The target is a recombinase domain-containing protein from a Verrucomicrobiota bacterium.

Target sequence, possibly a single domain: MELEILQIMKQAAGTKFSYKEIGKLLDRDAYRENAHWARPILEKLAFERHIWKDEAFYVYPTEQQRSEHRRKEGKVKASGEK

Starting antibody Fv, numbered sequentially along each chain: VH: QVQLQESGPGLVKPSETLSLTCTVSGGSIGGSLYSWGWIRQPPGKGLEWIGSIFLIGSKDYNPSLKSRVTISVDTSKNQFSLKMNSMTAADTAVYYCARLLVPLPGGRVLNQEDNDEYWGQGTLVTVSS VL: QSALTQPPSVSGAPGQRVAISCTGSSANIGAGYAVHWYQQLPRTAPKLLIYGNSNRASGVPDRFSGSQSGTSASLVITGLQPEDEADYFCQSYDDSLDAEVFGTGTKVTVL

Co-folded model of the target and the binder:
């Protein structure tokens, strides 16, 4: 399941998913039994930095999103505010 | 342009198994971000979703039919199929195959190619007693 | 009882406006599931008109529009034309039935 989740998110790079959306897309039967089944997998993928987490959403970033993140990080470091 | 075509017998005896195939041309099932589904319509009545497959492994079925329905994919032939066991007269309907959109929050869809659905022309299946 | 209820028929003269309601519940439209709309001409397959509540499918004229509020959705046809005479179905997902569900259907007649 972990590899399948990552495959979908890579193919839909830039799309933000909740863990419930992923759970319904990948295994509706498992979702019916436990609506939270995908959450621990997505948290692991985010902790290992295979995907990004933004509050309640998970995303496999596009190059544009990666570039924007680097630019914002550079501004924070240059300004000394963070 | 993507086209879908149903094939299979138009007549099935009571208690036997319906087997239909949907052939997809002008596009690929494998690696697509679409749902591939079967929908039926009894003559003069409304539409009933039978089930769909998302990617090559994730299946979802109408629970009212799930015990007797199987949907499968053959990516090498670019086809997906429906098997429905224990047919009765109530199963007489036009059967459609379709490439269905996958909705996302905010009125968006997951799909990358276009934001449309393609349905086959439908095939009438009569269950004759 | 159908999960999504539509009026059996509506009618209008050419050039007029008609609206088709799709009445759902907290288990479907009210749970936040998107509404799609389909046109079915006689003896043909359904054709997608509106997806995701309000987005037009490819090639659909802008005289077709969709909206959603609360537990209901609406399809509006303005500038009604003879070729719009067809059956129209809404579609959503229902948590109680664990299924994709279609509305009861509405026949649009052009007078």
């Amino acid at each position: 399941m972990e590899l399948e989740i990552l495959q979908i998110m890579k193919q839909a790079a830039g799309t933000k998913f909740s863990y419930k959306e992923i759970g319904k897309l990948l295994d509706r039967d498992a979702y019916r039994e436990n609506a939270h089944w995908a959450r621990p997998i997505l948290e692991k993928l985010a902790f290992e930095r295979h995907i990004w987490k933004d509050e309640a959403f998970y995303v496999y970033p596009t190059e544009q999103q990666r570039s924007e993140h680097r630019r914002k990080e550079g501004k924070v470091k240059a300004s000394g505010e963070k | 342009q993507v086209q879908l075509q149903e094939s299979g017998p138009g007549l099935v005896k009571p208690s036997e198994t319906l087997s239909l195939t949907c052939t997809v041309s002008g596009g690929s099932i494998g690696g697509s971000l679409y749902s591939w589904g079967w929908i039926r319509q009894p003559p003069g009545k409304g539409l009933e979703w039978i089930g769909s497959i998302f990617l090559i492994g994730s299946k979802d079925y109408n629970p009212s039919l799930k015990s007797r329905v199987t949907i499968s994919v053959d990516t090498s032939k670019n086809q997906f199929s429906l098997k429905m066991n224990s047919m009765t007269a109530a199963d007489t309907a036009v059967y459609y195959c379709a490439r269905l959109l996958v909705p996302l929050p905010g009125g968006r869809v997951l799909n990358q190619e276009d934001n449309d659905e393609y349905w086959g022309q439908g095939t009438l299946v009569t269950v004759s007693s | 009882q159908s999960a999504l209820t539509q009026p059996p028929s509506v009618s209008g003269a050419p050039g007029q406006r008609v609206a088709i309601s799709c009445t759902g519940s907290s288990a479907n439209i009210g749970a936040g599931y998107a509404v799609h709309w389909y046109q079915q001409l006689p003896r043909t397959a359904p054709k997608l008109l509106i997806y995701g509540n309000s987005n037009r499918a490819s090639g659909v004229p802008d005289r077709f529009s969709g909206s959603q509020s609360g537990t209901s959705a609406s399809l509006v046809i303005t500038g009604l034309q003879p070729e719009d005479e067809a059956d129209y179905f809404c579609q959503s997902y229902d948590d109680s039935l664990d299924a994709e569900v279609f509305g009861t259907g509405t026949k649009v007649t052009v007078l």

Every structure and binding effect described here is a computed prediction, not a measurement.

Problem: Light Tyr33, in CDR-L1, hydrogen-bonds to target Lys24. What does Tyr33→Trp do to the starting design, which serves as the first parent?

Solution: The variant is a poorer predicted binder, and the parent stays. No reliable pose emerges, so the reason is uncertain, but tryptophan is bulkier and lacks the hydroxyl that could reach the lysine.

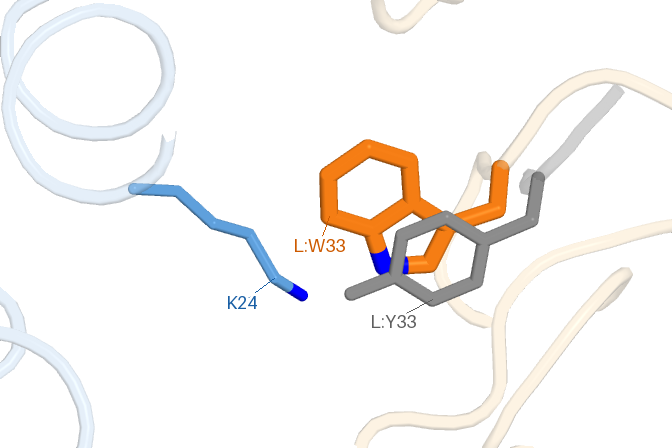
Light Tyr33→Trp beside target Lys24, with the old side chain in gray, the new one in orange and target residues in blue. Each close-up shows one of several predicted models, with close polar atoms joined by dashes; some don't hold up in repeat predictions, and the text doesn't count them.

Problem: Heavy Leu55, in CDR-H2, packs against target Ile8. How does Leu55→Asn fare?

Solution: The modelled interface improves, and the edit is carried forward. Asn55 only grazes target Ile8 and Gln11, so contacts do not explain the gain. A polar side chain may simply suit a partly exposed spot.

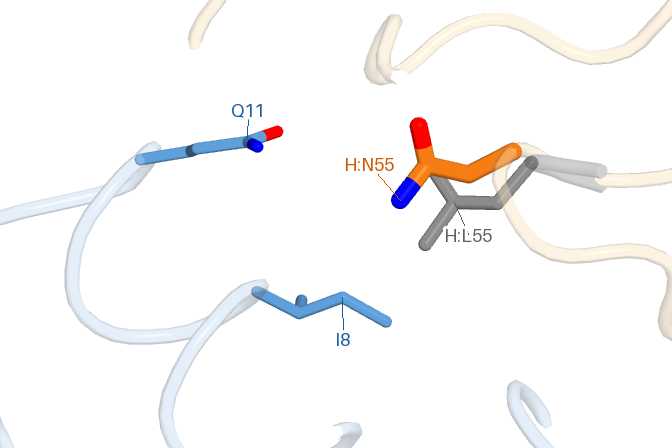
Heavy Leu55→Asn with target Ile8 and Gln11.

Problem: Heavy Pro105, in CDR-H3, rests against target Glu21. What follows from Pro105→Ser?

Solution: The design ranks higher and becomes the parent. Ser105 hydrogen-bonds to Glu21 through both backbone and side chain, although light Asp95 loses a salt bridge to target Lys24. Proline has neither a backbone NH nor a hydroxyl, so supplying donors to the carboxylate probably accounts for the gain.

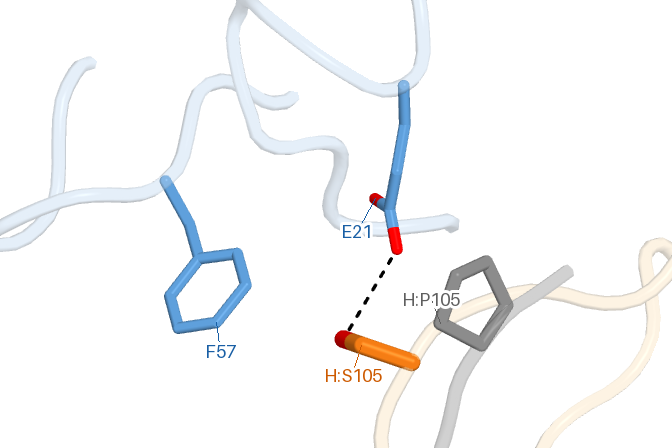
Heavy Pro105→Ser with target Glu21 and Phe57.

Problem: Heavy Ser105 now hydrogen-bonds to target Glu21. What is the effect of Ser105→Thr?

Solution: The predicted effect is about neutral, and serine stays. Threonine keeps the same backbone and side-chain bonds, and its extra methyl group seems to add little.

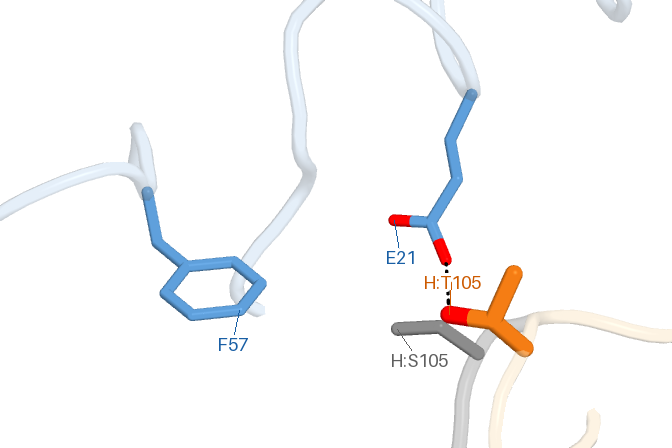
Heavy Ser105→Thr with target Glu21 and Phe57.

Problem: In CDR-H3, heavy Leu104 packs against target Phe17 and Glu21, and heavy Leu110 also meets Phe17. What happens with Leu104→Gln + Leu110→Val?

Solution: The variant ranks far lower and is dropped. It has no dependable pose. Making one leucine polar and shortening the other could strip the nonpolar cover from Phe17, but this round cannot divide the blame.

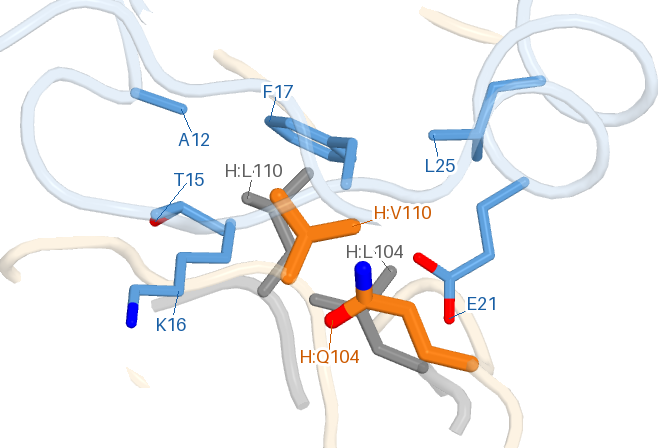
Heavy Leu104→Gln + Leu110→Val among target residues including Phe17, Glu21 and Leu25.

Problem: In CDR-H2, heavy Ser58 hydrogen-bonds to the backbone of target Leu25 and touches Leu26, while heavy Asp60 packs on target Arg28 and forms salt bridges with Arg28 and Arg32. How does Ser58→Asn + Asp60→Glu compare?

Solution: The modelled interface deteriorates, so neither edit is kept. Asn58 bonds to the target backbone at Lys24, Leu25 and Arg28 and packs on Leu25 and Leu26. Glu60 still touches Arg28 but keeps only the Arg32 salt bridge. The longer acid may sit badly between the arginines, though neither edit is tested alone.

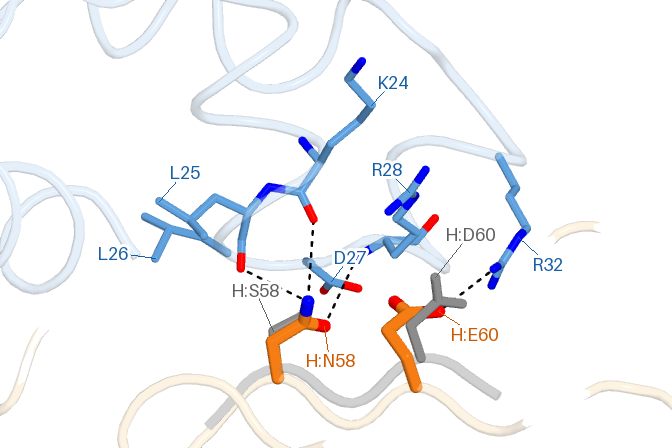
Heavy Ser58→Asn + Asp60→Glu with the target stretch from Lys24 to Arg28, and Arg32.

Problem: Heavy Leu104 lies against target Phe17 and Glu21. What does Leu104→Tyr do on its own?

Solution: This is a much poorer predicted binder, and leucine remains. The model finds no convincing pose. An aromatic ring might seem a natural partner for Phe17, but the site probably needs leucine's compact shape as well as its nonpolar character.

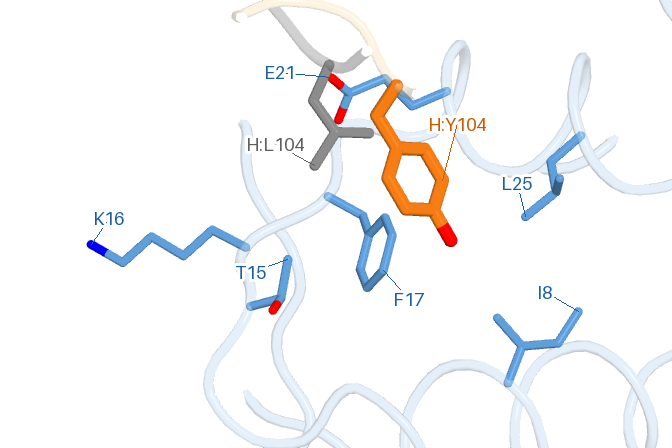
Heavy Leu104→Tyr among target residues including Phe17, Glu21 and Leu25.

Problem: Heavy Ser105 hydrogen-bonds to target Glu21, and light Tyr33 by now only brushes target Lys24. What comes of heavy Ser105→Arg + light Tyr33→Leu?

Solution: The predicted effect is strongly negative, and the parent stands. No trustworthy pose is found. Arginine complements Glu21 in charge but may be too long for a place where serine and threonine fit. The light-chain edit could also contribute.

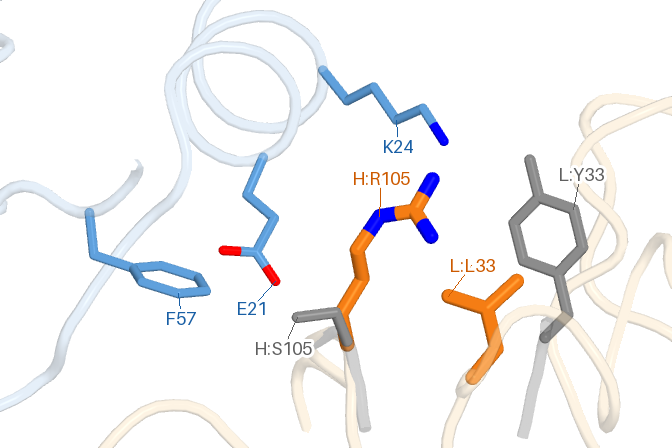
Heavy Ser105→Arg + light Tyr33→Leu with target Glu21, Lys24 and Phe57.

Problem: Heavy Arg108, in CDR-H3, forms a salt bridge with target Glu21 and a hydrogen bond to the backbone of Lys16. How does Arg108→Tyr fare?

Solution: It is predicted to destabilize the complex and is set aside. Tyr108 makes no lasting contact with the target. The likely cost is the guanidinium group, which serves an acid and the backbone at once.

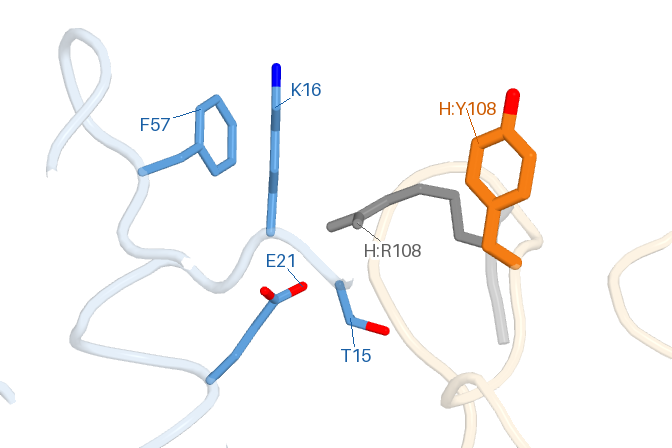
Heavy Arg108→Tyr with target Thr15, Lys16, Glu21 and Phe57.

Problem: Heavy Leu104 packs on target Phe17 and Glu21. Light Asp98, in CDR-L3, lies against target Arg32 and forms a salt bridge with it. What about heavy Leu104→Glu + light Asp98→Trp?

Solution: The design ranks much lower, and both edits are discarded. With no credible pose, the cause can only be inferred. Glu104 would bring a negative charge next to Glu21 and the Phe17 ring, while Trp98 would replace a salt bridge with bulk.

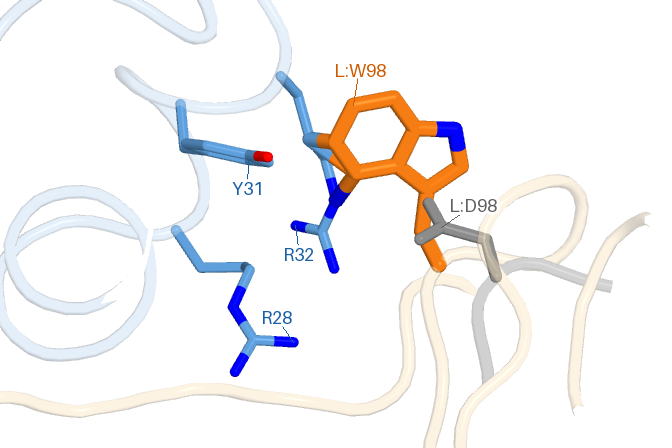
Light Asp98→Trp with target Arg28, Tyr31 and Arg32.

Problem: Heavy Arg108 holds target Glu21 and the Lys16 backbone, while light Tyr93, in CDR-L3, skims target Arg28 and Arg32. What results from heavy Arg108→Phe + light Tyr93→Arg?

Solution: The result is a poorer predicted binder, so the parent is unchanged. Phe108 finds no stable partner, Arg93 sits close to both target arginines, and light Asp98 stops packing on Arg32. The lost salt bridge, as with Tyr108, and repulsion between like charges are both plausible causes.

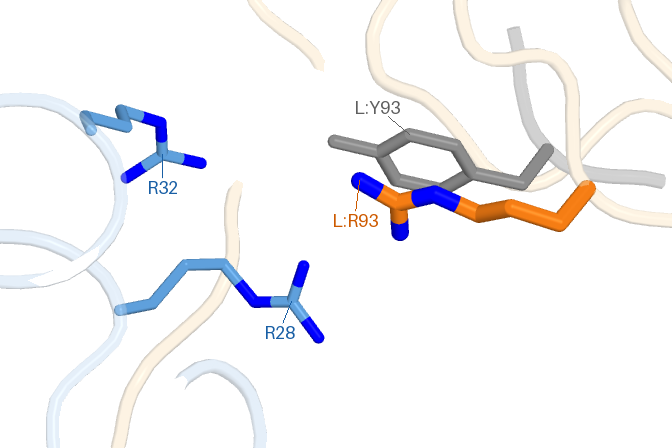
Light Tyr93→Arg with target Arg28 and Arg32.

Problem: Light Tyr93 has only faint contact with target Arg28 and Arg32. What does Tyr93→Phe change?

Solution: The ranking hardly moves, and tyrosine is retained. Phe93 packs on Arg28, while light Asp98 loses its packing on Arg32. These shifts may cancel, and the hydroxyl appears dispensable in this parent.

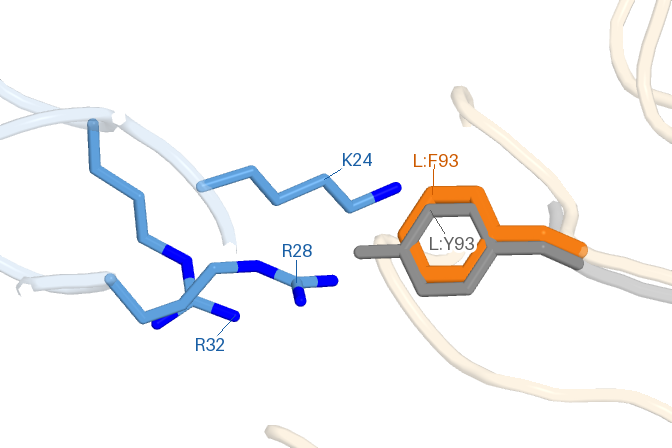
Light Tyr93→Phe with target Lys24, Arg28 and Arg32.

Problem: Heavy Gly57, in CDR-H2, has no consistent contact with the target. What is the effect of Gly57→Arg?

Solution: The edit is predicted to stabilize the complex and joins the parent. Arg57 packs against target Glu4 and forms a salt bridge with it. Heavy Asn55 also gains a hydrogen bond to Glu4 and packing on target Ile8. Reaching this helical acid probably settles the neighboring loop as well.

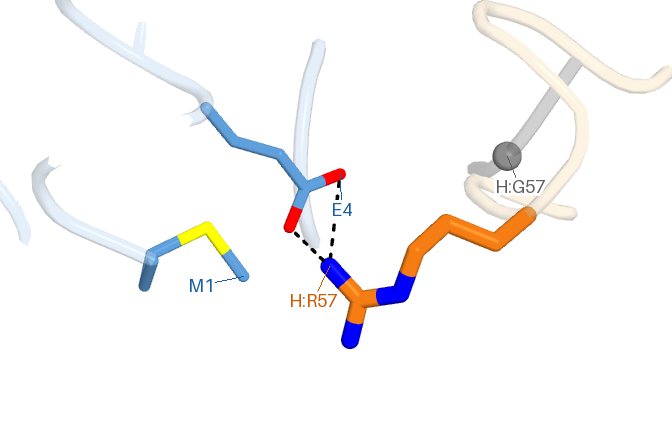
Heavy Gly57→Arg with target Met1 and Glu4.

Problem: Heavy Leu110 packs on target Phe17. How does Leu110→His compare?

Solution: The modelled interface deteriorates sharply, and leucine stays. His110 leaves Phe17 and barely reaches target Thr15. Heavy Arg108 gains packing on target Phe57, and heavy Asn111 a backbone hydrogen bond to Thr15. These new contacts apparently cannot make up for the nonpolar packing on Phe17.

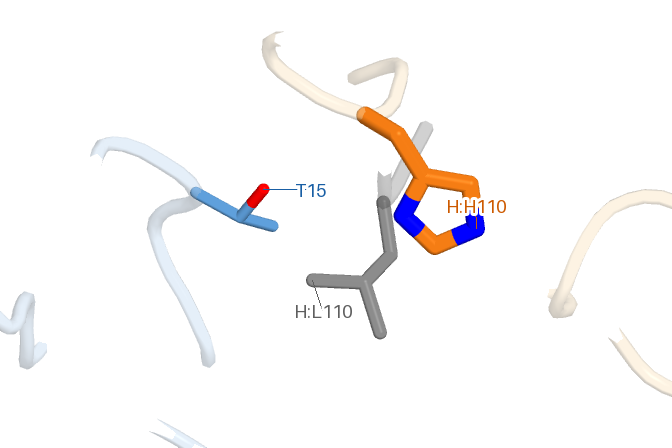
Heavy Leu110→His with target Thr15, the old binder laid onto the new pose.

Problem: Heavy Ser35, in CDR-H1, makes no regular target contact. Heavy Ser58 now hydrogen-bonds to the backbone of target Leu25 and Leu26 and packs on Leu26. What happens with Ser35→Tyr + Ser58→Asn?

Solution: The pair gives a better predicted binder, and both edits are carried forward. Tyr35 packs on Leu25. Asn58 bonds to the target backbone at Lys24, Leu25 and Arg28 and packs on Leu26 and Asp27, while heavy Phe54 loses contact with Leu26. Added nonpolar cover and an amide suited to the end of a helix could each help, and neither is isolated. Since Asn58 also appeared in round 6, suspicion for that loss leans toward Glu60.

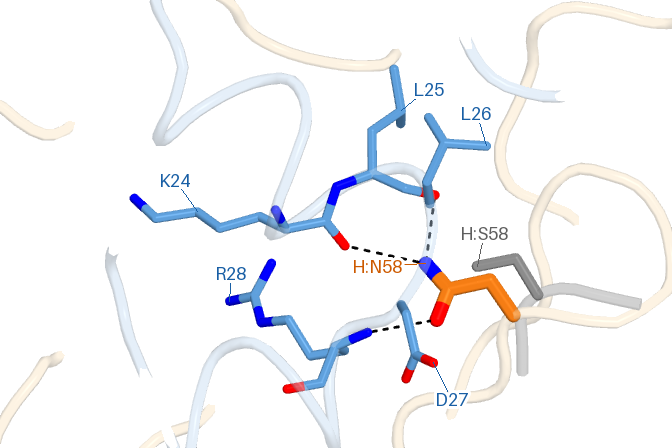
Heavy Ser58→Asn with the target stretch from Lys24 to Arg28.

Problem: Heavy Asn58 bonds to the target backbone at Lys24, Leu25 and Arg28 and touches Leu26 and Asp27. What does Asn58→Val do?

Solution: The variant ranks far below the parent and is not kept. Val58 retains only the packing on Leu26. Its side chain cannot hydrogen-bond, which probably leaves the backbone at this helix end without a partner.

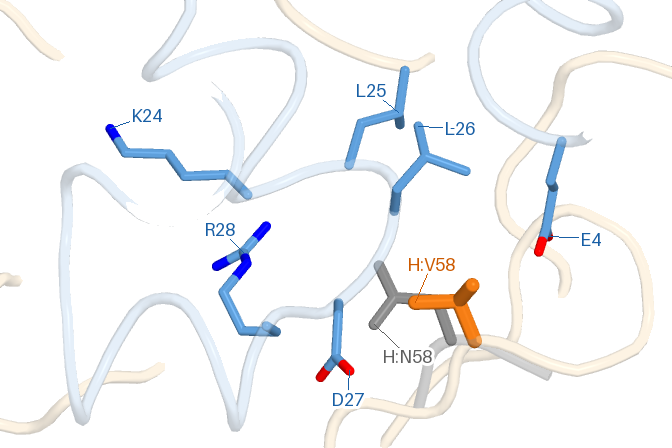
Heavy Asn58→Val with target Glu4 and the stretch from Lys24 to Arg28.

Problem: From the same parent, with heavy Asn58 bonded to the target backbone around Leu25, how does Asn58→Ile fare?

Solution: The predicted effect is again strongly negative, so asparagine remains. Ile58 packs only on target Leu26. Heavy Leu110 gains contact with target Thr15, and heavy Leu33 loses target Ile8. As with valine, nonpolar bulk seems no substitute for the hydrogen bonds.

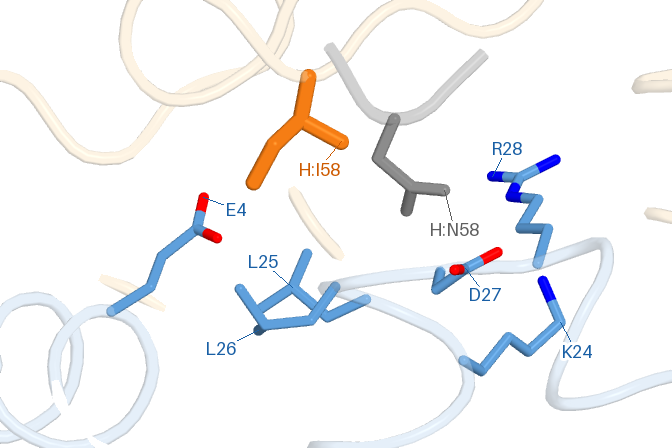
Heavy Asn58→Ile with target Glu4 and the stretch from Lys24 to Arg28.

Problem: Light Asp98 packs on target Arg32 and pairs with its charge. What follows from Asp98→Asn?

Solution: The modelled interface is about as good as before, and aspartate stays. Asn98 scarcely touches Arg32, but light Tyr93 gains a hydrogen bond to it. That bond may compensate, or this salt bridge may contribute little.

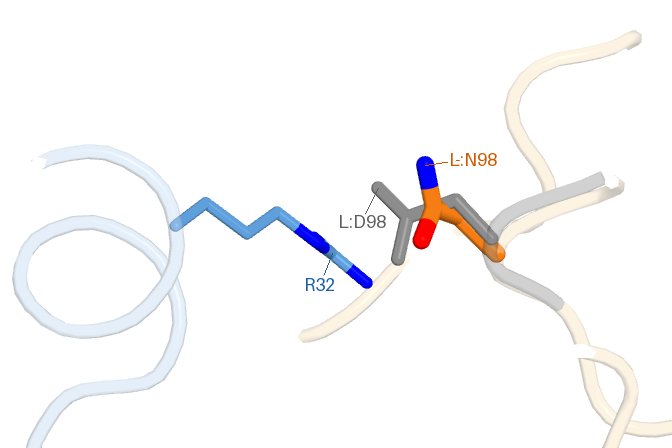
Light Asp98→Asn with target Arg32.

The best design is the parent from round 15, carrying heavy Ser35→Tyr + Leu55→Asn + Gly57→Arg + Ser58→Asn + Pro105→Ser and an unchanged light chain. It ranks far higher than the start, and its predicted interface is moderately confident.

Final sequence: VH: QVQLQESGPGLVKPSETLSLTCTVSGGSIGGSLYYWGWIRQPPGKGLEWIGSIFNIRNKDYNPSLKSRVTISVDTSKNQFSLKMNSMTAADTAVYYCARLLVPLSGGRVLNQEDNDEYWGQGTLVTVSS VL: QSALTQPPSVSGAPGQRVAISCTGSSANIGAGYAVHWYQQLPRTAPKLLIYGNSNRASGVPDRFSGSQSGTSASLVITGLQPEDEADYFCQSYDDSLDAEVFGTGTKVTVL

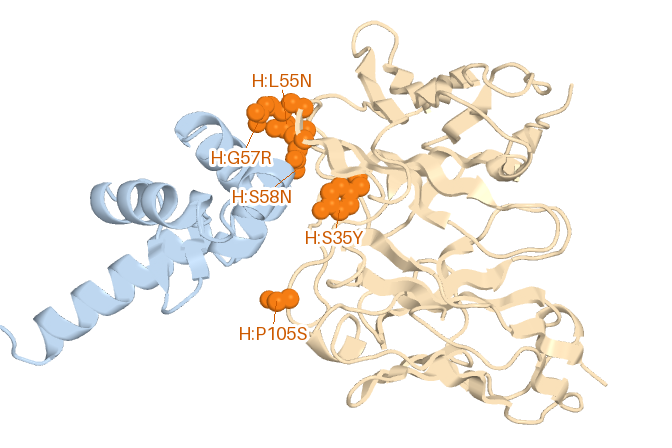
The whole final complex, with the target in pale blue, the binder in pale orange and side chains that differ from the start as orange spheres.

The predictions favor leucines at heavy 104 and 110 to cover target Phe17. Target Glu21 is best met by a small hydroxyl residue at heavy 105 and arginine at heavy 108. Target Glu4 suits arginine at heavy 57, supported by asparagine at heavy 55. The target backbone from Lys24 to Arg28 calls for a hydrogen-bonding side chain at heavy 58, here asparagine, with heavy Tyr35 and Phe54 packing on target Leu25. Heavy Asp60 pairs with target Arg28 and Arg32, where light 93 tolerates tyrosine or phenylalanine and light 98 aspartate or asparagine.

The predictions disfavor polar or aromatic replacements for the two leucines, aromatics at heavy 108, branched nonpolar residues at heavy 58 and tryptophan at light 33. On the weaker evidence of paired edits, they also argue against lengthening heavy Asp60, placing arginine at heavy 105 and adding positive charge beside the target's arginines.